The binder covered a long, mostly helical face of FlgN, a flagella synthesis protein from Brenneria, where hydrophobic side chains lay among polar and charged ones. All structures and effects on binding described here came from computational prediction, and none was measured in a laboratory.

Target sequence: MTIKAVLQKMLGLLQQLQETLEQEELELSARVVNSALLQRVTENKSEQLTTLRYFDNQRQKLEQQNNLIAPYAEQSDLHTLWSDIQALTQALSQNNHRNALLLRQHMKYTNETLELLRTKSNNSLYGPDGHSSNKFGR

Starting binder, a 63-residue minibinder: DDDDDLSEDEEEEAAEKLQRQLKRFERNGQRPNIQFVLKVIKSSGGIDEDLLEELEEELEEVE

The predicted pose of the binder on its target:
């Protein structure tokens, strides 16, 4: 497999990862989070990253065998592919950061919901004062 | 009216399950992408260190 073909595979995988992060953003932007879809997103990311690591390892082997080094300045087609990979990697980092912020908002909302439900449950039971009607004559 | 303690218990259990699922998603779904992105950036040899520091700061939680 040529280094050009490896770079093309890496770029295609980064584009698939971009689509997966866009799906994640859509789900995290909804009022109600679908946890099953987030699990699917996690599985897709894991698969894409495992494959991407495989091709990055192959890229490094081919660099050594062909005396090449990123950013491949002496071969314009390789340099263009690598520049596209770097640009897309930076865009993915920004998208992932945005998704992390959206996730944190959902976690905060969920925590606040739990606090409300636990407070409402205690009041509904008249909790620690379950016998307070007897204590003060009701 | 249909308000009873079982309905509220079911809501609390669902929220606790969602909380656990979101924490699991944060741990498993967020961190691996960032680590790979940082590895690719570092491997390029052409990314300046200020950009890498900025990306690492974005990985640190605001909390």
């Amino acid at each position: 497999m040529t280094i050009k073909a490896v770079l093309q595979k890496m770029l295609g995988l980064l584009q698939q990862l971009q689509e997966t992060l866009e799906q994640e953003e859509l789900e995290l932007s909804a009022r109600v989070v679908n946890s099953a879809l987030l699990q699917r997103v996690t599985e897709n990311k894991s698969e894409q990253l495992t494959t991407l690591r495989y091709f990055d390892n192959q890229r490094q082997k081919l660099e050594q065998q062909n005396n090449l080094i990123a950013p491949y300045a002496e071969q314009s087609d390789l340099h263009t592919l690598w520049s596209d990979i770097q640009a897309l990697t930076q865009a993915l980092s920004q998208n992932n950061h945005r998704n992390a912020l959206l996730l944190r908002q959902h976690m905060k909302y969920t925590n606040e919901t739990l606090e409300l439900l636990r407070t409402k449950s205690n009041n509904s039971l008249y909790g620690p004062d379950g016998h307070s009607s007897n204590k003060f004559g009701r | 009216d249909d308000d009873d303690d079982l309905s509220e218990d079911e809501e609390e259990e669902a929220a606790e399950k969602l909380q656990r699922q979101l924490k699991r998603f944060e741990r498993n779904g967020q961190r691996p992408n960032i680590q790979f992105v940082l590895k690719v950036i570092k491997s390029s040899g052409g990314i300046d260190e200020d950009l890498l520091e900025e990306l690492e700061e974005e990985l640190e939680e605001v909390e």

The binder's first helix made most of the contacts. Its early turns lay against target L114, L117 and R118, its middle against L103 and M107, and its far end against L49, D56 and T89. Each mutant was compared with the parent, meaning the best design up to that point, and all substitutions were in the binder.

F25→L was predicted to boost binding greatly. The phenylalanine, midway along the first helix, had touched target E24, L38, V41, T42 and L103. Leucine kept E24, T42 and L103, while binder Q21 and Q30 gained hydrogen bonds to the backbone of target S35 and N96, respectively. Although some other contacts were lost, the smaller side chain may have let the helix settle more comfortably. This mutant became the parent.

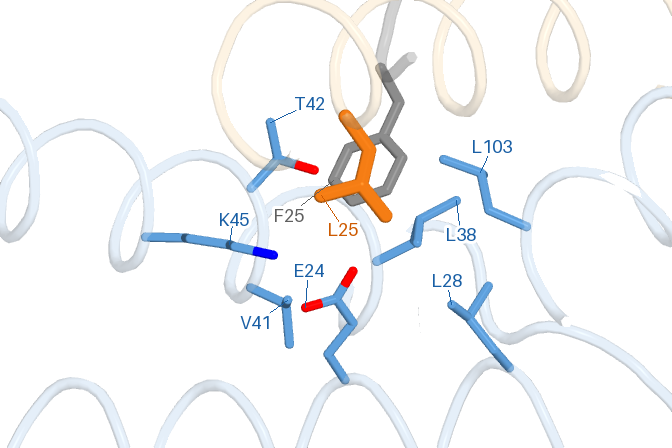
F25→L near target E24, L38, T42 and L103, with the old side chain in gray, the new one in orange and target residues in blue. These views use one predicted model apiece and draw its polar contacts as dashes; the text follows the consensus of the predictions, so the two can differ.

A15→L + Q21→I + R24→E was expected to be a far weaker binder. In the parent, these positions had touched target L114, S35 and T42, respectively. The mutant could not be placed reliably on the target, so there were no new contacts to interpret and no single substitution to blame.

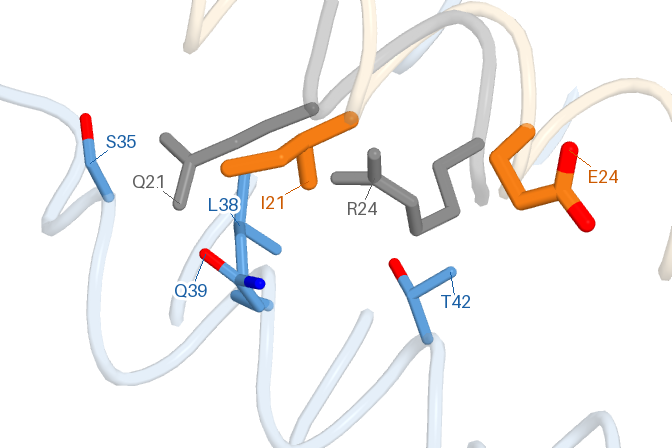
Q21→I and R24→E, with target S35, L38, Q39 and T42.

A15→L alone was predicted to weaken binding sharply. Leucine kept alanine's contact with target L114 and added T113, but binder R24 lost touch with target T42. In this parent, the extra bulk may have disturbed the seating of the helix, though the contacts did little to explain so large a drop.

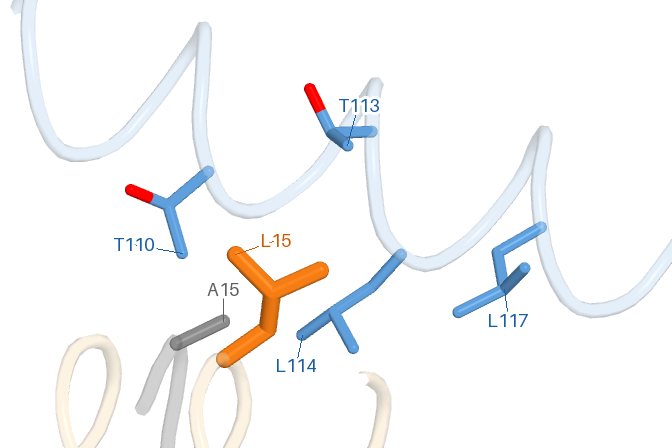
A15→L beside target T110, T113, L114 and L117.

D5→G + E8→L + V40→E was predicted to bind much more weakly. Position 5 stayed clear of the target, and the new L8 reached target K120. V40 had rested against target W82 and T89, whereas glutamate lay near target D56, and the binder shifted. Trading a hydrophobic contact for repulsion between acids was a plausible cause, although it was not tested separately.

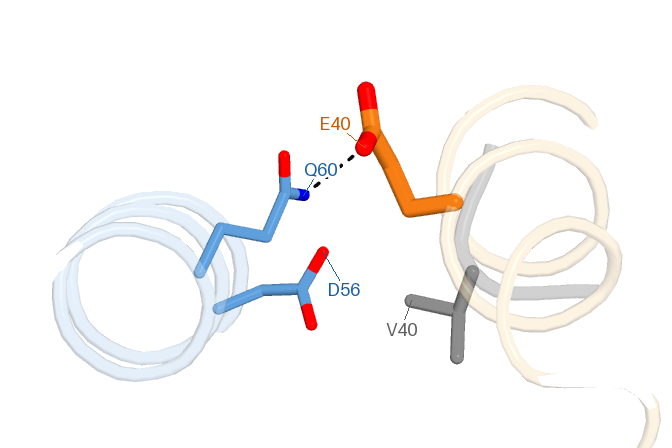
V40→E near target D56 and Q60, with the old binder laid onto the new pose.

For E8→I + E12→D + N33→P, the prediction was greatly diminished binding. E8 had made no lasting contact, E12 had formed a salt bridge with target R118, and N33 had touched target K45, L49 and N96. No dependable binding position emerged. Proline lacks a backbone NH, and a second one directly after binder P32 may have distorted the helix, but the other substitutions could also have contributed.

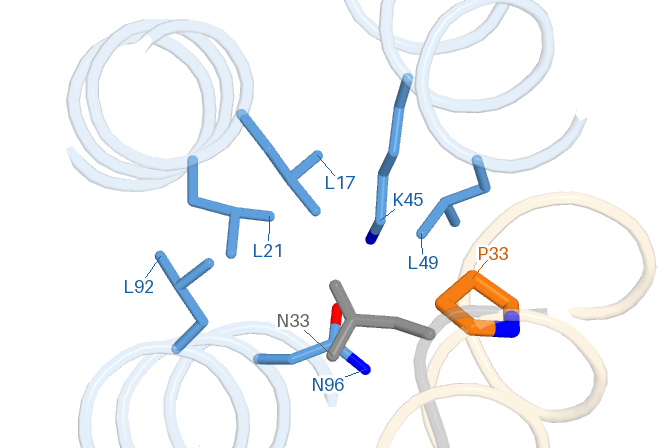
N33→P among target L17, K45, L49, L92 and N96.

E11→M + A15→S + P32→I was expected to be a much weaker binder. Methionine made fuller contact with target L117, serine stayed against L114, and isoleucine added target L17, L21 and N96 to proline's contact with L49. However, the binder moved, and its Q30 lost hydrogen bonds to target E24 and N96. The added hydrophobic contact apparently did not compensate.

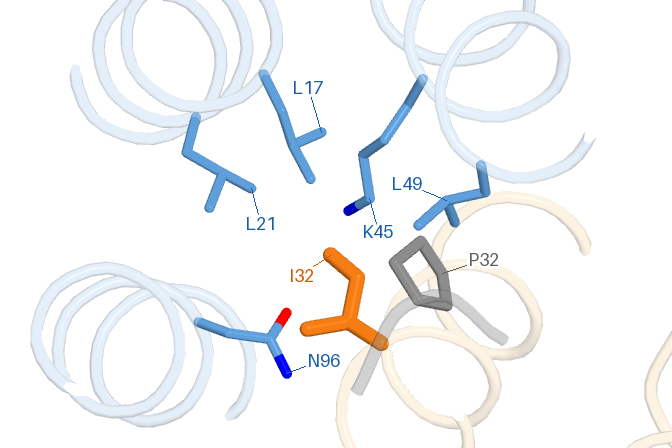
P32→I near target L17, L21, L49 and N96, with the old binder laid onto the new pose.

K23→E was predicted to diminish binding severely. The lysine had only grazed target M107, yet the mutant gave no trustworthy complex. The contacts did not explain this, though reversing a charge in an already acidic binder could have affected its helix or its overall electrostatics.

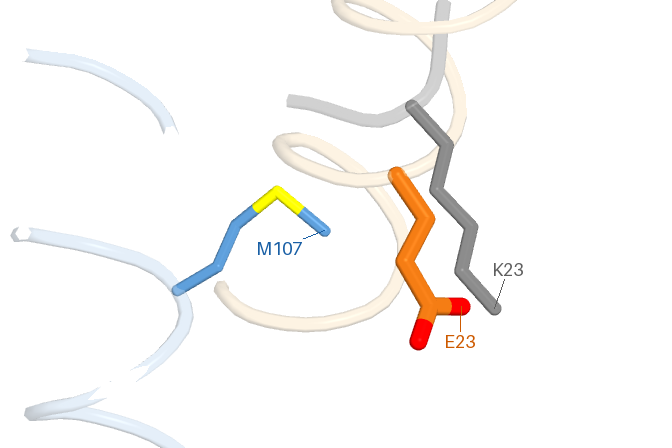
K23→E beside target M107.

L18→D was also predicted to weaken binding greatly. The leucine had rested against V33 in a target loop, and with aspartate the binder's position became uncertain. A short, charged side chain would be costly to bury there and would support a helix less well than leucine.

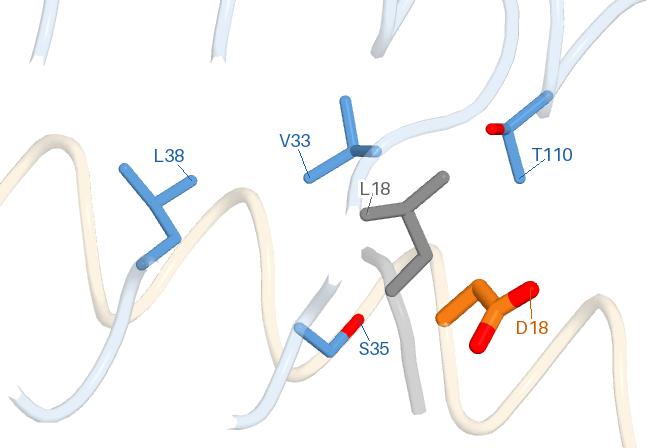
L18→D near target V33, S35, L38 and T110.

Q21→I + N33→M + E58→Q was predicted to bind more tightly. Isoleucine gave up glutamine's hydrogen bonds to target S35 but lay against S35, L38 and Q39. Methionine kept target L49 and N96, left K45, and reached L17 and L92, a leucine-rich site suited to a long, flexible nonpolar side chain. On the second helix, Q58 still touched target H97 but without glutamate's hydrogen bond. Better hydrophobic packing probably explained the gain, although the individual shares were unknown. All three substitutions were carried into the new parent.

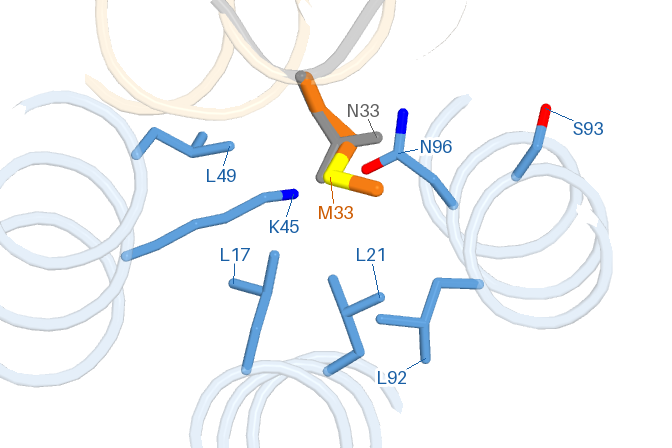
N33→M among target L17, L49, L92 and N96.

D9→Q + E26→M + V37→Y was predicted to diminish binding. Position 9 remained off the interface. Methionine added target R104 to glutamate's contacts with L103 and M107, and tyrosine added L92 and N96 to valine's T89 and S93. Meanwhile, binder Q30 lost its hydrogen bond to target E24, and binder M33 lost target L49. The large ring may have crowded its neighbors, but its effect was not isolated.

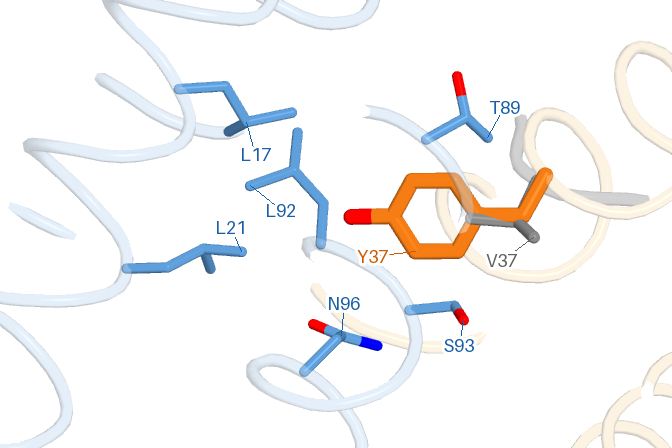
V37→Y beside target T89, L92, S93 and N96.

E12→I left predicted binding about the same. The salt bridge to target R118 gave way to nonpolar contact with L117 and R118. The two may have been of similar value, especially as binder E16 also paired with R118 in the parent. The substitution was not kept.

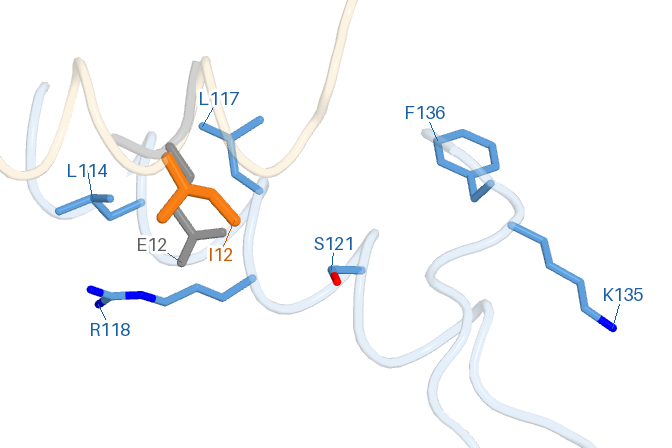
E12→I near target L114, L117 and R118.

A15→L + L22→M + K39→R was expected to bind about as well as the parent, which stayed in place. L15 touched target T110 and T113 as well as L114. M22 kept leucine's contacts with target L103, H106 and M107 and added T110, while R39 preserved lysine's salt bridge to target D56 and hydrogen bond to N57. The earlier penalty for A15→L therefore seemed to depend on context: either the newer parent or the accompanying substitutions may have offset it.

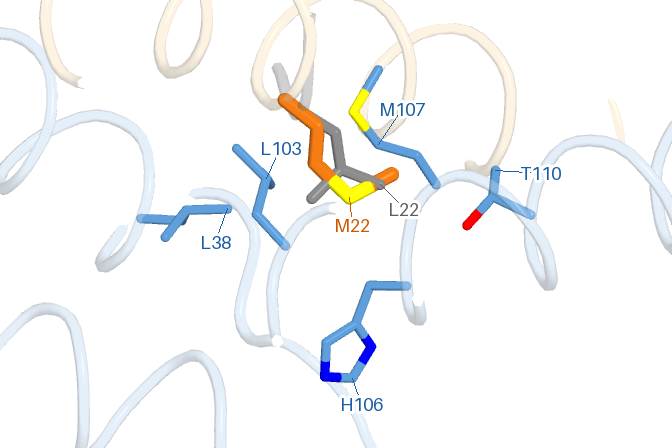
L22→M among target L103, H106, M107 and T110.

K39→P was predicted to weaken binding. Proline made no lasting contact with the target, so the links to D56 and N57 disappeared. Binder S43 also lost its hydrogen bond to target R59, and binder Q30 those to target E24 and the N96 backbone. Both the missing positive charge and proline's strain on the helix could have mattered.

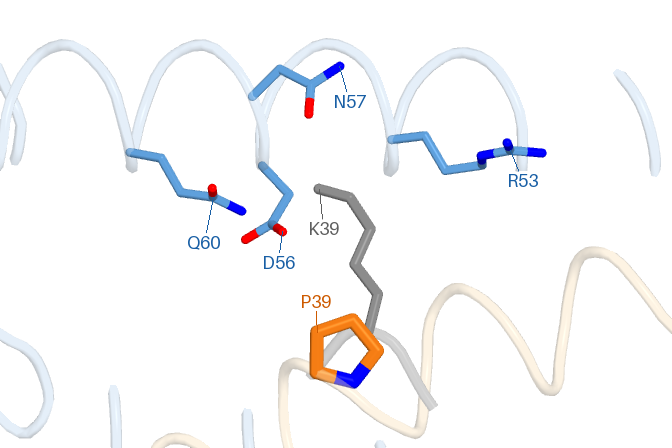
K39→P near target R53, D56, N57 and Q60.

V40→I made no appreciable difference to predicted binding and was not adopted. Isoleucine lay against target W82 and T89 just as valine had, while binder F36 lost contact with target M10. The site seemed to accept either branched hydrophobic residue.

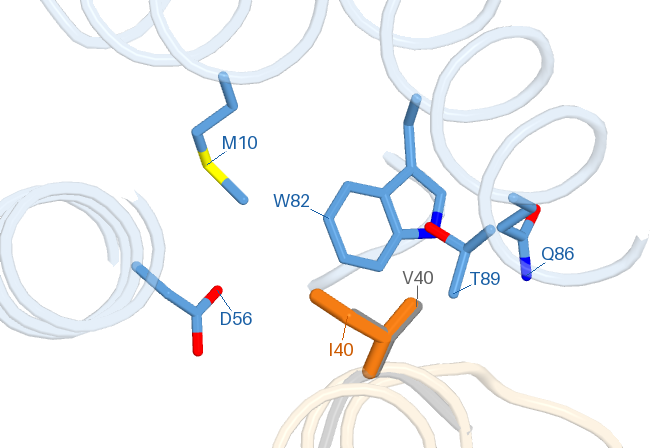
V40→I beside target W82, Q86 and T89.

With L22→M alone, binding was predicted to hold steady. Methionine again added target T110 to L103, H106 and M107, and binder F36 gained target T89. Leucine apparently covered this patch well enough already, and it was retained.

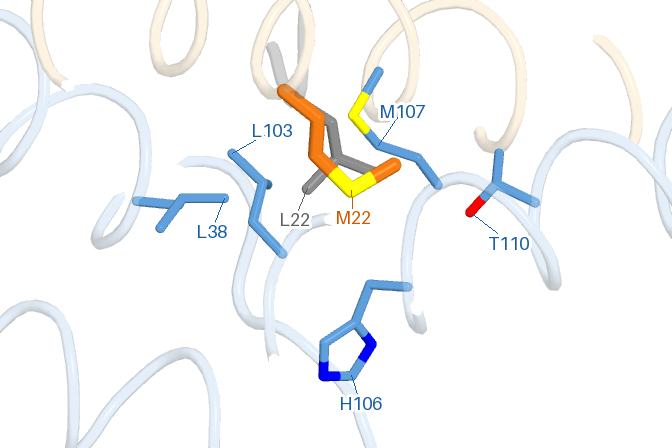
L22→M with target L38, L103, H106, M107 and T110.

E11→Q was expected to be neither a stronger nor a weaker binder. Both side chains lay against target L117, suggesting that this contact did not rely on the charge. The parent kept its glutamate.

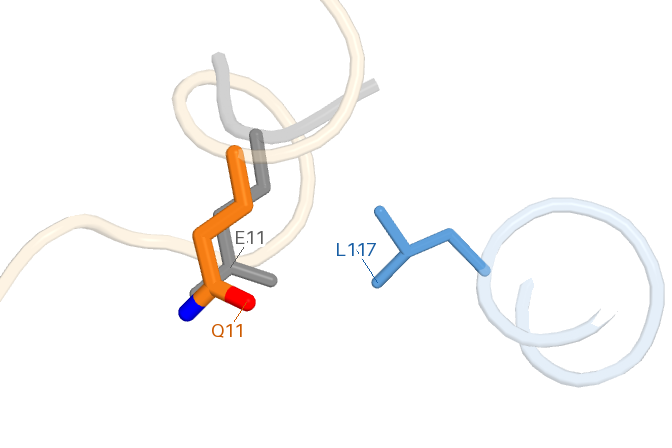
E11→Q beside target L117.

Q19→M + K39→R + V40→I was predicted to leave binding essentially unchanged. Methionine exchanged glutamine's hydrogen bond to target N111 and contact with L114 for packing against M107, T110 and N111. Arginine held on to target D56 and N57 but came near the positively charged R53, and isoleucine kept W82 and T89. Small gains and losses may have canceled, and none of the three was carried forward.

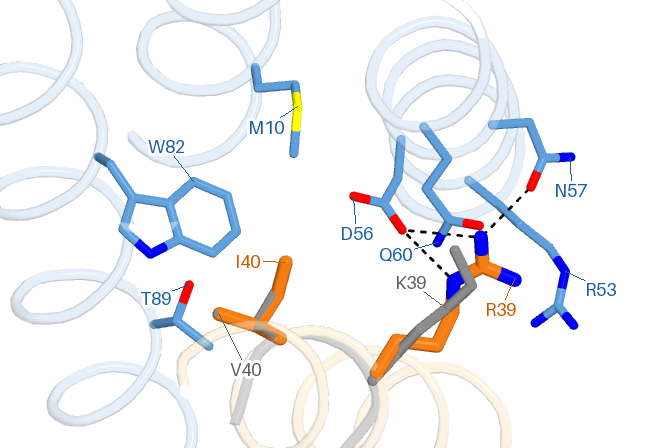
K39→R and V40→I near target R53, D56, N57, W82 and T89.

I21→V was predicted to bind about as tightly as the parent. Valine lost target S35 but kept L38 and Q39, which suggested that the contact with S35 added little. Isoleucine stayed.

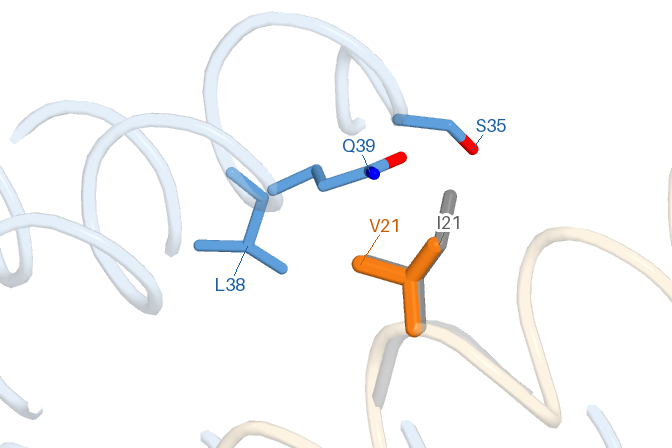
I21→V beside target S35, L38 and Q39.

The best design overall was therefore Q21→I + F25→L + N33→M + E58→Q. Its interface was modelled with confidence, and it was predicted to bind far more tightly than the starting binder.

Final sequence: DDDDDLSEDEEEEAAEKLQRILKRLERNGQRPMIQFVLKVIKSSGGIDEDLLEELEEQLEEVE

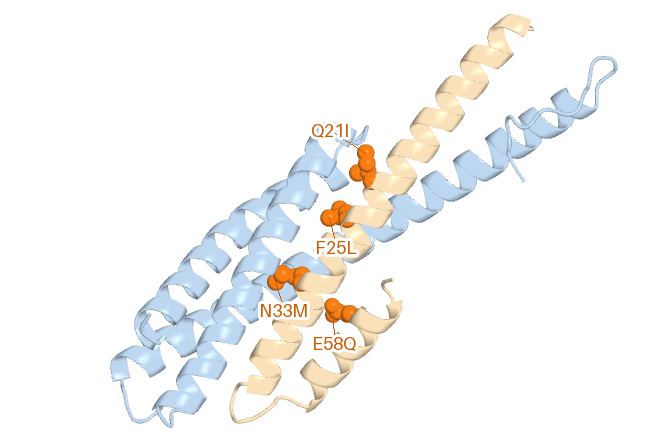
The whole final complex, with the target in pale blue, the binder in pale orange and the side chains that differ from the start as orange spheres.

The predictions favored a helix carrying a stripe of medium-sized hydrophobic side chains along this face of FlgN. The clearest preferences were for leucine over phenylalanine at binder position 25, against target L38, T42 and L103, and leucine over aspartate at 18, against target V33. Methionine at 33, reaching target L17, L49 and L92, and isoleucine at 21, on L38 and Q39, were favored as part of a group. Valine served equally at 21, as did leucine or methionine at 22 and valine or isoleucine at 40. Binder F36 extended the stripe over target M10, L14 and L52.

Among polar contacts, the predictions favored lysine or arginine at binder position 39, facing target D56 and N57. Hydrogen bonds from binder Q30 to target E24 and N96 also appeared worth preserving, since several mutants predicted to bind more weakly lost one or more of them. Positions 11 and 12 tolerated the loss of their charge.

The predictions argued against acids at binder positions 18 and 23 and proline at 39. Evidence against glutamate at 40, proline at 33, isoleucine at 32 and tyrosine at 37 came only from combined substitutions. Alanine was the safer choice at 15, where leucine was tolerated in only one context. Larger side chains often touched more of the target without improving predicted binding, so a close fit that preserved the neighboring contacts seemed to matter more than added bulk.